# Fitting a nanobody to a site of helices and loop

How can a binder cover a greasy surface without stranding the charges beside it? The site considered here, on a DUF1488 domain-containing protein from the Rhizobium/Agrobacterium group, mixes hydrophobic side chains with acidic and basic ones across helices and a loop. Burying the former is favorable, while burying the latter costs them their water.

Target sequence: MTVSFPNAARSYDETKQRIRFLGHDGMFEVKFFLNIEALGLDRPVRDLSEADYLKAFDAMRAKILKVAERLYKSRGGNAVNLESSDF

The binder is a 124-residue nanobody, whose binding loops are called CDR1, CDR2 and CDR3.

Starting sequence: QVQLQESGGGLVQAGGSLRLSCTVSGRTLLLSILGWFRQAAGKGREFVAAMYWALGSTYHTDSVKGRFTISKDSAKNTMYLQMNSLKPEDTAVYYCAHGSLLYISDFRDHVSNWGQGTQVTVSS

Modelled complex:
Amino acid sequence: MTVSFPNAARSYDETKQRIRFLGHDGMFEVKFFLNIEALGLDRPVRDLSEADYLKAFDAMRAKILKVAERLYKSRGGNAVNLESSDF
Amino acid sequence: QVQLQESGGGLVQAGGSLRLSCTVSGRTLLLSILGWFRQAAGKGREFVAAMYWALGSTYHTDSVKGRFTISKDSAKNTMYLQMNSLKPEDTAVYYCAHGSLLYISDFRDHVSNWGQGTQVTVSS
């Protein structure tokens, strides 16, 4: 079981406070959800926008994808949640 | 939560060098910033240098730029402050500091937790 991330798209879900991104295991799409708490922001010192959260994701993309791959390998399934404890 | 332990302080002659260490334990997060502040007697704490732990980007205040270098050894979970060309004005208690912030400029005023401090004394 291996996943790749050829599509760099990601989106912020304000209601669920998470970022969605996609991977592929061959022809199968795998959904990944990063809880924004995993970005590790202690306290907002200013209001953070969707753009700020996506900027943080992009800055940390390589590390996030490495963890996502590890979790997919161990858990499988078509939807994988990444939480602060996974980092 | 992150725990911080400083070491390496001491007495040194002006023009000399010291290397401070900060051992980092507990969970660091994606946007963890580790840095150094200092506090001279009777003054407030001032920012010296910081780095994003995961990325390795570094930042220094102007008064130490070129003389002090922040670095890390990830295998030892240790941050360093190499202090060269020390001046009596560098005399202070030096603190290791942690925060998790998107913008490094916010770190100067919004530290989440501190180490215990280590004394650096520069004699003439």

Residues are numbered sequentially along each chain, not by an antibody scheme. Every structure and outcome here is computed, not measured. The starting design, which cannot be placed reliably on the target, is the first running best.

## 1. Position 106, leucine

Does D to L at position 106 improve predicted binding?

Result: No, it makes predicted binding worse. The edit replaces a CDR3 carboxylate with a hydrophobic branch. Neither design docks convincingly, so no particular contact can be blamed.

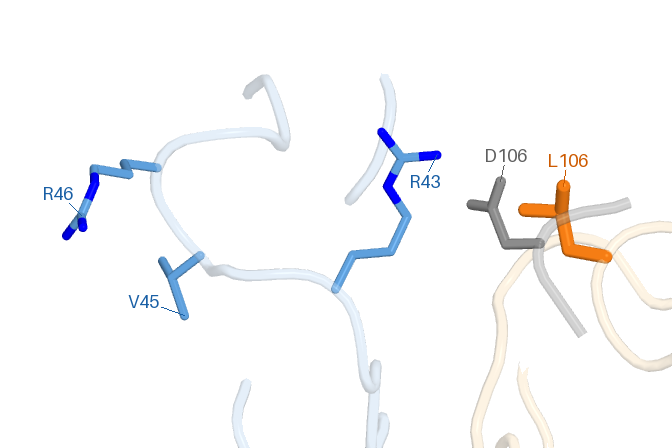
D to L at position 106 near target R43, V45 and R46, with the old side chain gray, the new one orange and the target's residues blue. Here and below, any dashes link polar atoms that lie close in one sampled model; the text goes by what most predictions agree on, which may be fewer bonds.

## 2. Position 99, arginine

How does G to R at position 99 look for binding?

Result: Poor; predicted binding deteriorates. Arginine adds bulk and positive charge where CDR3 had a flexible glycine. It may restrict the loop, though both poses are too uncertain to confirm this.

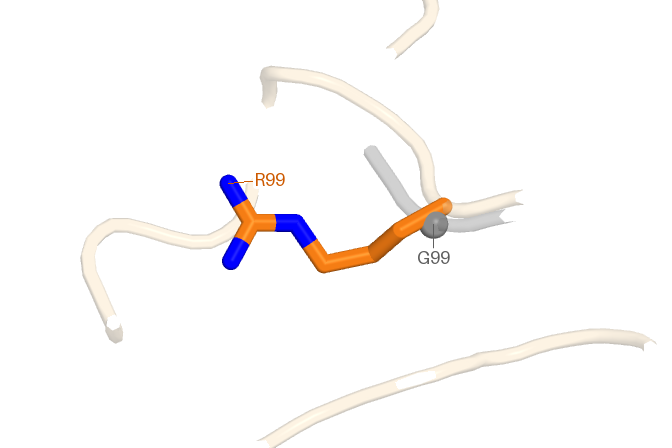
G to R at position 99, with the old binder laid onto the new pose and no target residue close enough to draw.

## 3. Position 100, isoleucine

Is the mutant with S to I at position 100 an improvement over the running best?

Result: No, it is a predicted step backward. A small polar CDR3 residue becomes large and branched near the backbone. Crowding is a plausible cause, but there are no trustworthy contacts to compare.

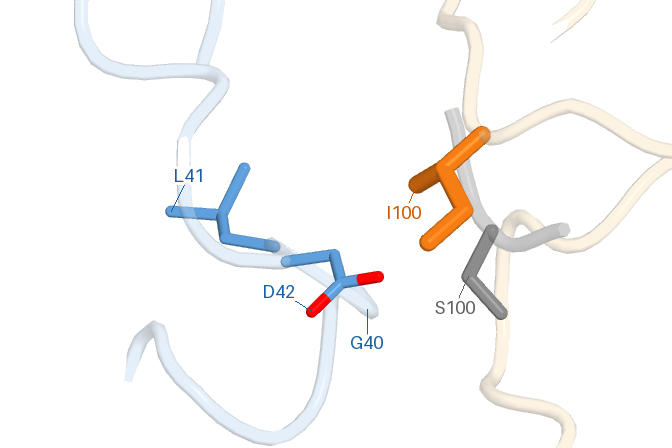
S to I at position 100, with target G40, L41 and D42.

## 4. Position 103, histidine

Were the binder to carry Y to H at position 103, how would it fare?

Result: Likely worse than the running best. Histidine keeps an aromatic ring in CDR3 but shortens the reach of its hydrogen-bonding groups. The binder's placement stays unresolved, leaving the cause open.

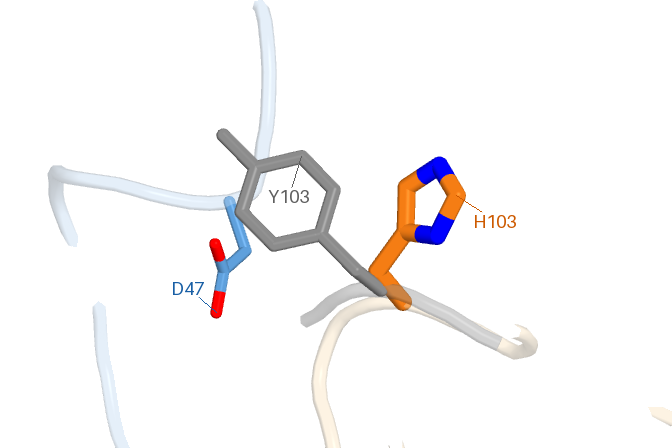
Y to H at position 103, with target D47 and the old binder laid onto the new pose.

## 5. Position 30, phenylalanine

What does L to F at position 30 do to binding?

Result: It leaves predicted binding about the same. This CDR1 side chain stays hydrophobic while growing into a ring, which neither settles the pose nor carries an evident cost.

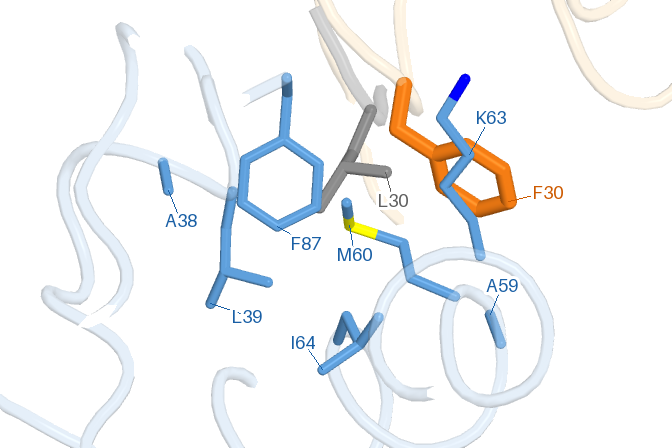
L to F at position 30, with target residues including A38, L39, M60, I64 and F87.

## 6. Position 103, phenylalanine

Does Y to F at position 103 improve binding?

Result: No, binding is predicted to worsen. Only the tyrosine hydroxyl is removed. Histidine also lacks that group, so both results suggest it matters, although these uncertain poses cannot identify a partner.

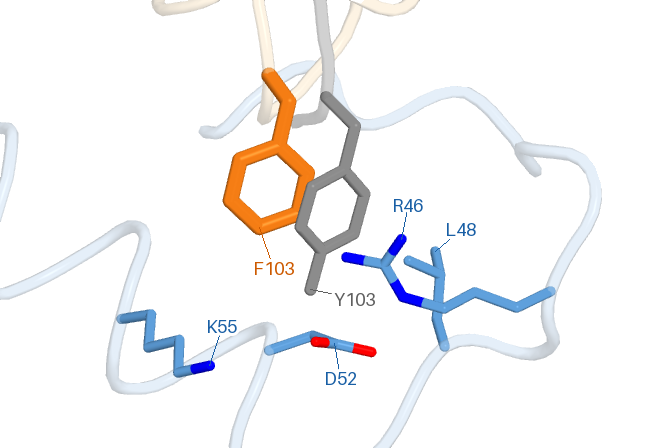
Y to F at position 103, with target R46, L48, D52 and K55.

## 7. Position 27, serine

How does R to S at position 27 look?

Result: Unremarkable, with predicted binding essentially unchanged. CDR1 loses a long, positive side chain, and docking remains ambiguous. The charge appears dispensable in this design.

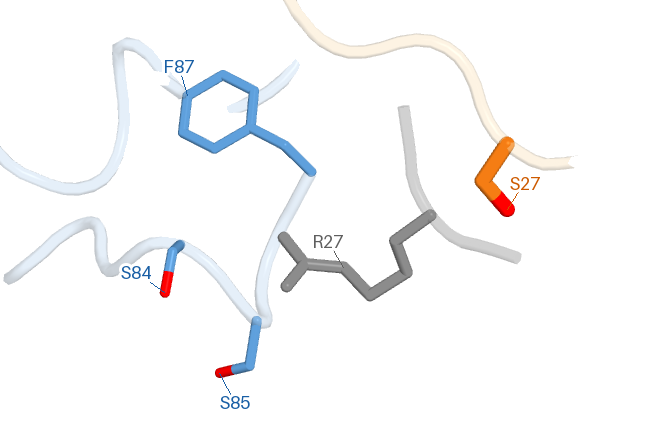
R to S at position 27, with target S84, S85 and F87.

## 8. Position 102, glutamate

Does the mutant with L to E at position 102 surpass the running best?

Result: No, the prediction is a step backward. A hydrophobic CDR3 residue becomes acidic. Burying that charge or bringing it near a target carboxylate could be costly, but neither pose is firm enough to tell.

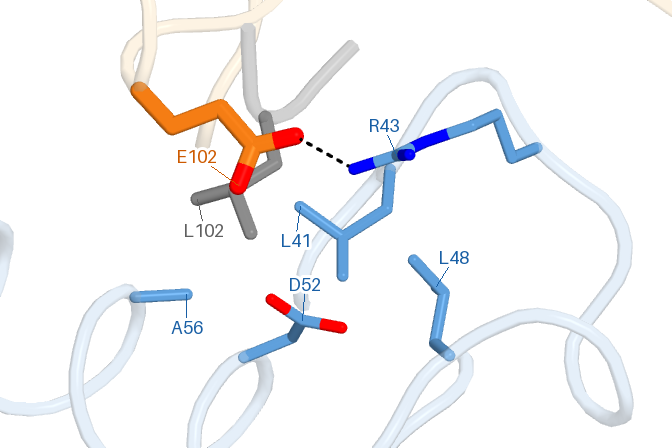
L to E at position 102, with target L41, R43, L48, D52 and A56.

## 9. Position 29, glycine

Were the binder to carry L to G at position 29, how would it compare?

Result: Likely on par with the running best. Removing this CDR1 side chain has little predicted effect. With no dependable pose before or after, that says little about its value in a well-seated binder.

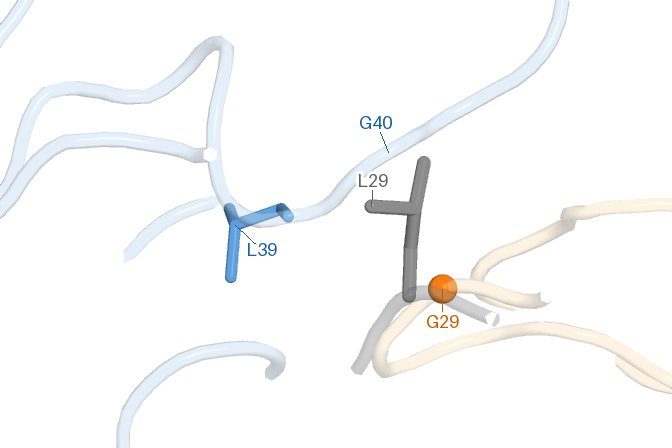
L to G at position 29, with target L39 and G40.

## 10. Position 100, alanine

What does S to A at position 100 do?

Result: Predicted binding is about unchanged, and the pose is still uncertain. Alanine drops the hydroxyl but stays small. Beside the isoleucine result, this suggests that size matters more here than polarity.

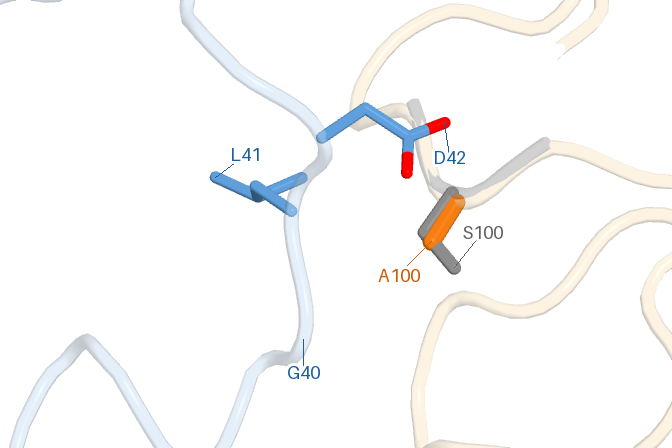
S to A at position 100, with target G40, L41 and D42.

## 11. Position 106, asparagine

Does D to N at position 106 help binding?

Result: No, it makes predicted binding worse. Asparagine keeps roughly the shape of aspartate without its charge. Leucine also removes that charge, so the carboxylate may be useful, though no reliable contact shows how.

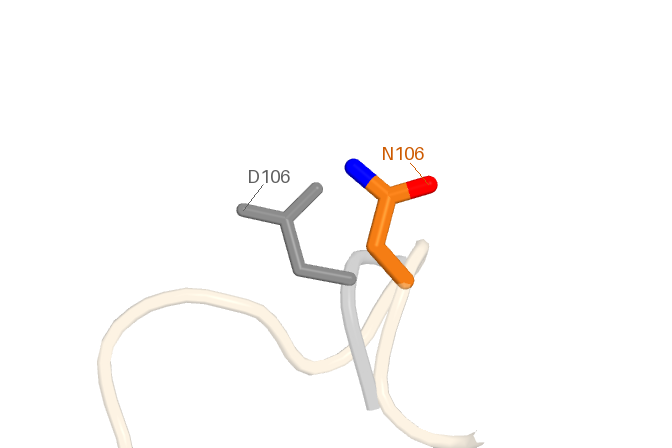
D to N at position 106, with the old binder laid onto the new pose and no target residue close enough to draw.

## 12. Position 105, phenylalanine

How does S to F at position 105 look for binding?

Result: Poor; the computed interaction deteriorates. A large ring replaces a small polar group in CDR3. The binder still finds no clear seat, so contacts offer no explanation.

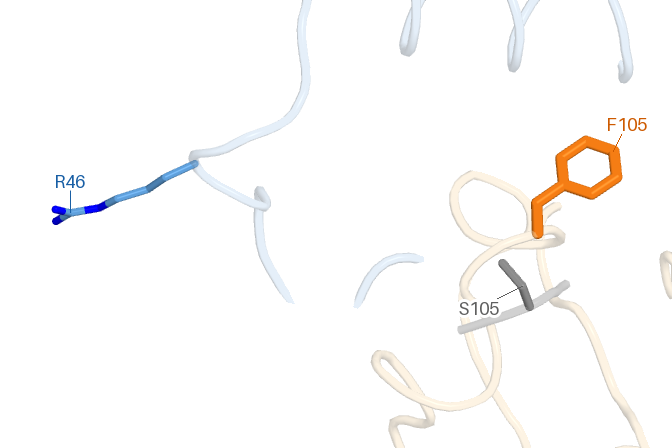
S to F at position 105, with target R46.

## 13. Position 100, glycine

Is the mutant with S to G at position 100 an improvement?

Result: Yes, a predicted improvement, and it becomes the running best. Where serine gave no dependable pose, binder G100 now hydrogen bonds through its backbone to target D42, including a backbone-to-backbone link.

Having no side chain, glycine can approach closely and adopt backbone angles that other residues resist. Either property could explain why it gains where alanine is neutral and isoleucine loses. G100 is carried forward.

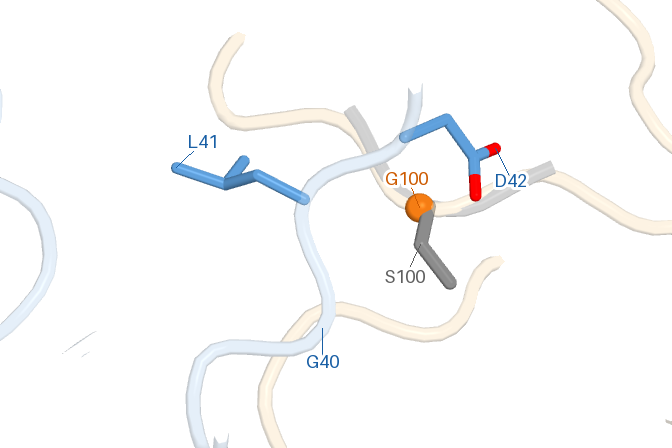
S to G at position 100, with target G40, L41 and D42.

## 14. Position 101, threonine

Were the binder to carry L to T at position 101, how would it fare?

Result: Likely far worse than the running best. In CDR3, L101 only grazes target L41 and V45, yet with threonine the defined pose disappears. Such light contacts hardly explain so large a loss. A shorter, polar, beta-branched residue may unsettle the loop beside G100.

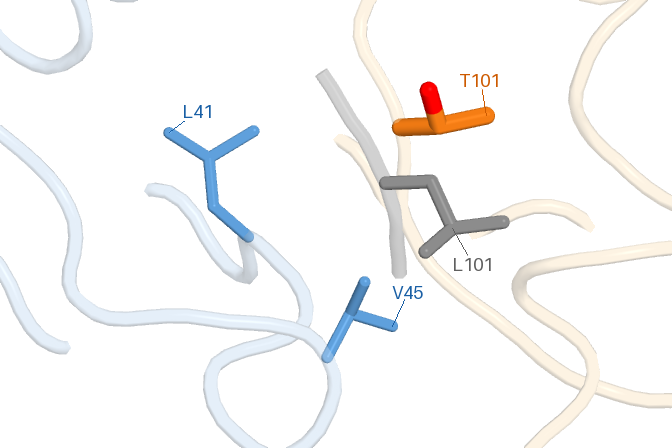
L to T at position 101, with target L41 and V45.

## 15. Position 99, glutamine

What does G to Q at position 99 do to binding?

Result: It severely impairs predicted binding. Binder G99 just brushes target D42, and the glutamine mutant can no longer be placed reliably. Since arginine also loses here, the likely requirement is room or backbone freedom.

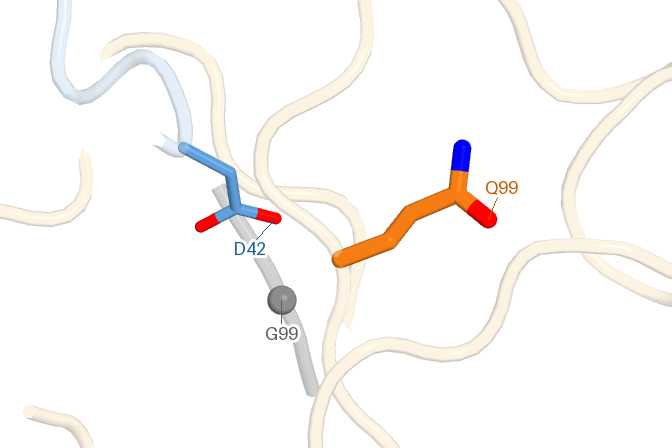
G to Q at position 99, with target D42.

## 16. Position 31, methionine

Does L to M at position 31 improve binding?

Result: Yes, in the prediction, and this mutant becomes the running best. In CDR1, L31 makes a backbone-to-backbone hydrogen bond with target L39 and rests against target L39, L41 and M60. M31 keeps all of this and also reaches target A56. Its longer, unbranched chain probably fits this hydrophobic patch more fully.

CDR3 contacts shift too. Binder Y103 gains a hydrogen bond to target K55, while losing one to D52 and its packing against R46. Binder D106 loses contact with target V45. The gain may therefore involve more than local packing. M31 is carried forward with G100.

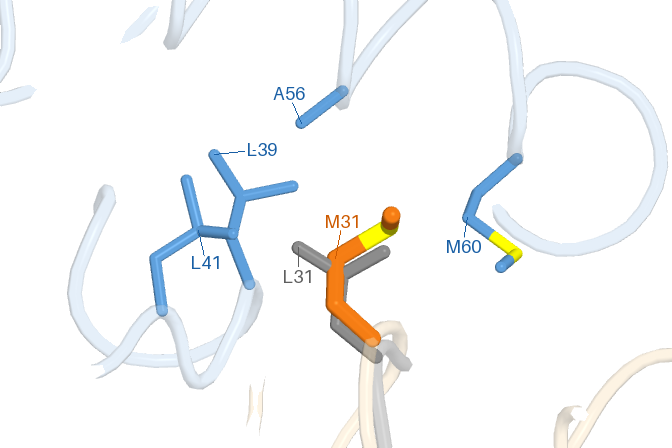
L to M at position 31, with target L39, L41, A56 and M60.

## 17. Position 100, proline

How does G to P at position 100 look?

Result: Very poor; predicted binding deteriorates sharply. The backbone hydrogen bonds from G100 to target D42 vanish along with any clear pose. Proline has no backbone NH to donate, and its ring adds bulk and rigidity, which fits the inference that this position needs a close, flexible approach.

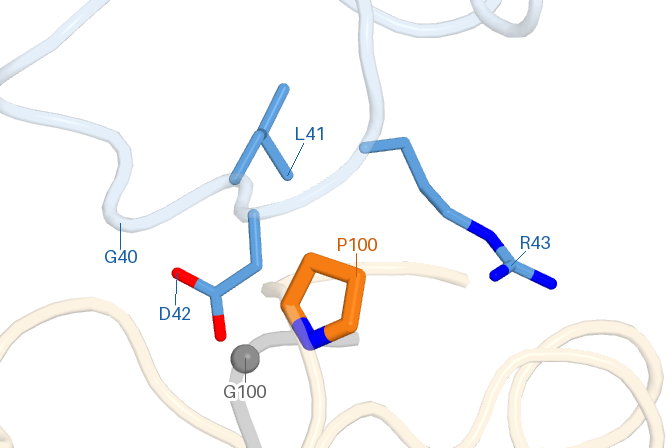
G to P at position 100, with target G40, L41, D42 and R43.

## 18. Position 101, phenylalanine

Is the mutant with L to F at position 101 an improvement over the running best?

Result: Yes, a predicted improvement. In the running best, L101 makes only glancing contact with target L41 and D42, whereas F101 lies against D42. A broad ring may cover this stretch of loop better, and the threonine result also suggests a need for hydrophobic bulk.

The gain comes even though binder Y52 loses its packing against target M60 and binder S112 loses a hydrogen bond to target D42. F101 is kept.

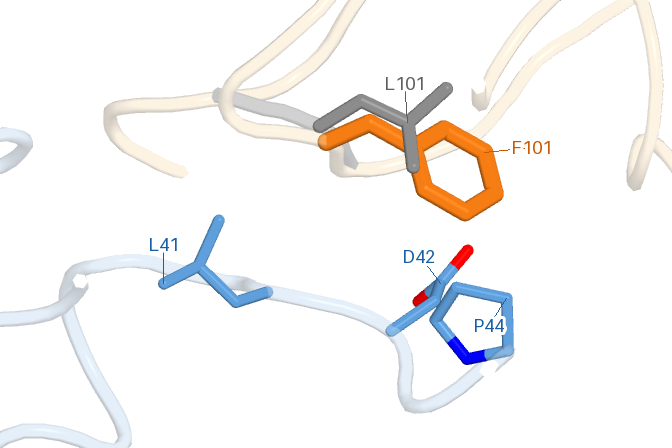
L to F at position 101, with target L41, D42 and P44.

## The resulting design

The overall best combines S to G at position 100, L to M at position 31 and L to F at position 101. It is predicted to bind far better than the start, although its modelled interface is only moderately confident.

Final sequence: QVQLQESGGGLVQAGGSLRLSCTVSGRTLLMSILGWFRQAAGKGREFVAAMYWALGSTYHTDSVKGRFTISKDSAKNTMYLQMNSLKPEDTAVYYCAHGGFLYISDFRDHVSNWGQGTQVTVSS

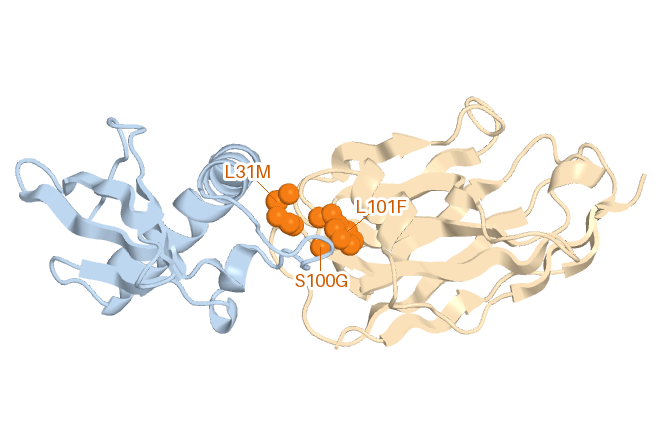
The whole final complex, with the target pale blue, the binder pale orange and the side chains that differ from the start as orange spheres.

## What this target wants

The predictions favor backbone hydrogen bonding supported by hydrophobic packing. In CDR1, binder L30 and M31 bond to the backbones of target A38 and L39, respectively. Their side chains together cover target A38, L39, L41, A56, M60, I64 and F87, with L30 also touching K63. Position 30 accepts leucine or phenylalanine in the starting design, and position 31 prefers flexible methionine to leucine.

In CDR3, the predictions favor glycines at positions 99 and 100, with G100 bonding to target D42, followed by a large hydrophobic residue at 101. Leucine suits position 102, against target D52, K55 and A56, and tyrosine suits 103, where it hydrogen bonds to K55.

Further contacts come from binder R27 on target S85, L29 on A38, G40 and S84, L55 on M60, and H110 on P44. Of these, only positions 27 and 29 are tested, and both tolerate smaller residues in the starting design.

The predictions most strongly disfavor glutamine at 99, proline at 100 and threonine at 101. With less structural support, they also argue against arginine at 99, isoleucine at 100, glutamate at 102, phenylalanine at 105, and removing the hydroxyl at 103 or the charge at 106.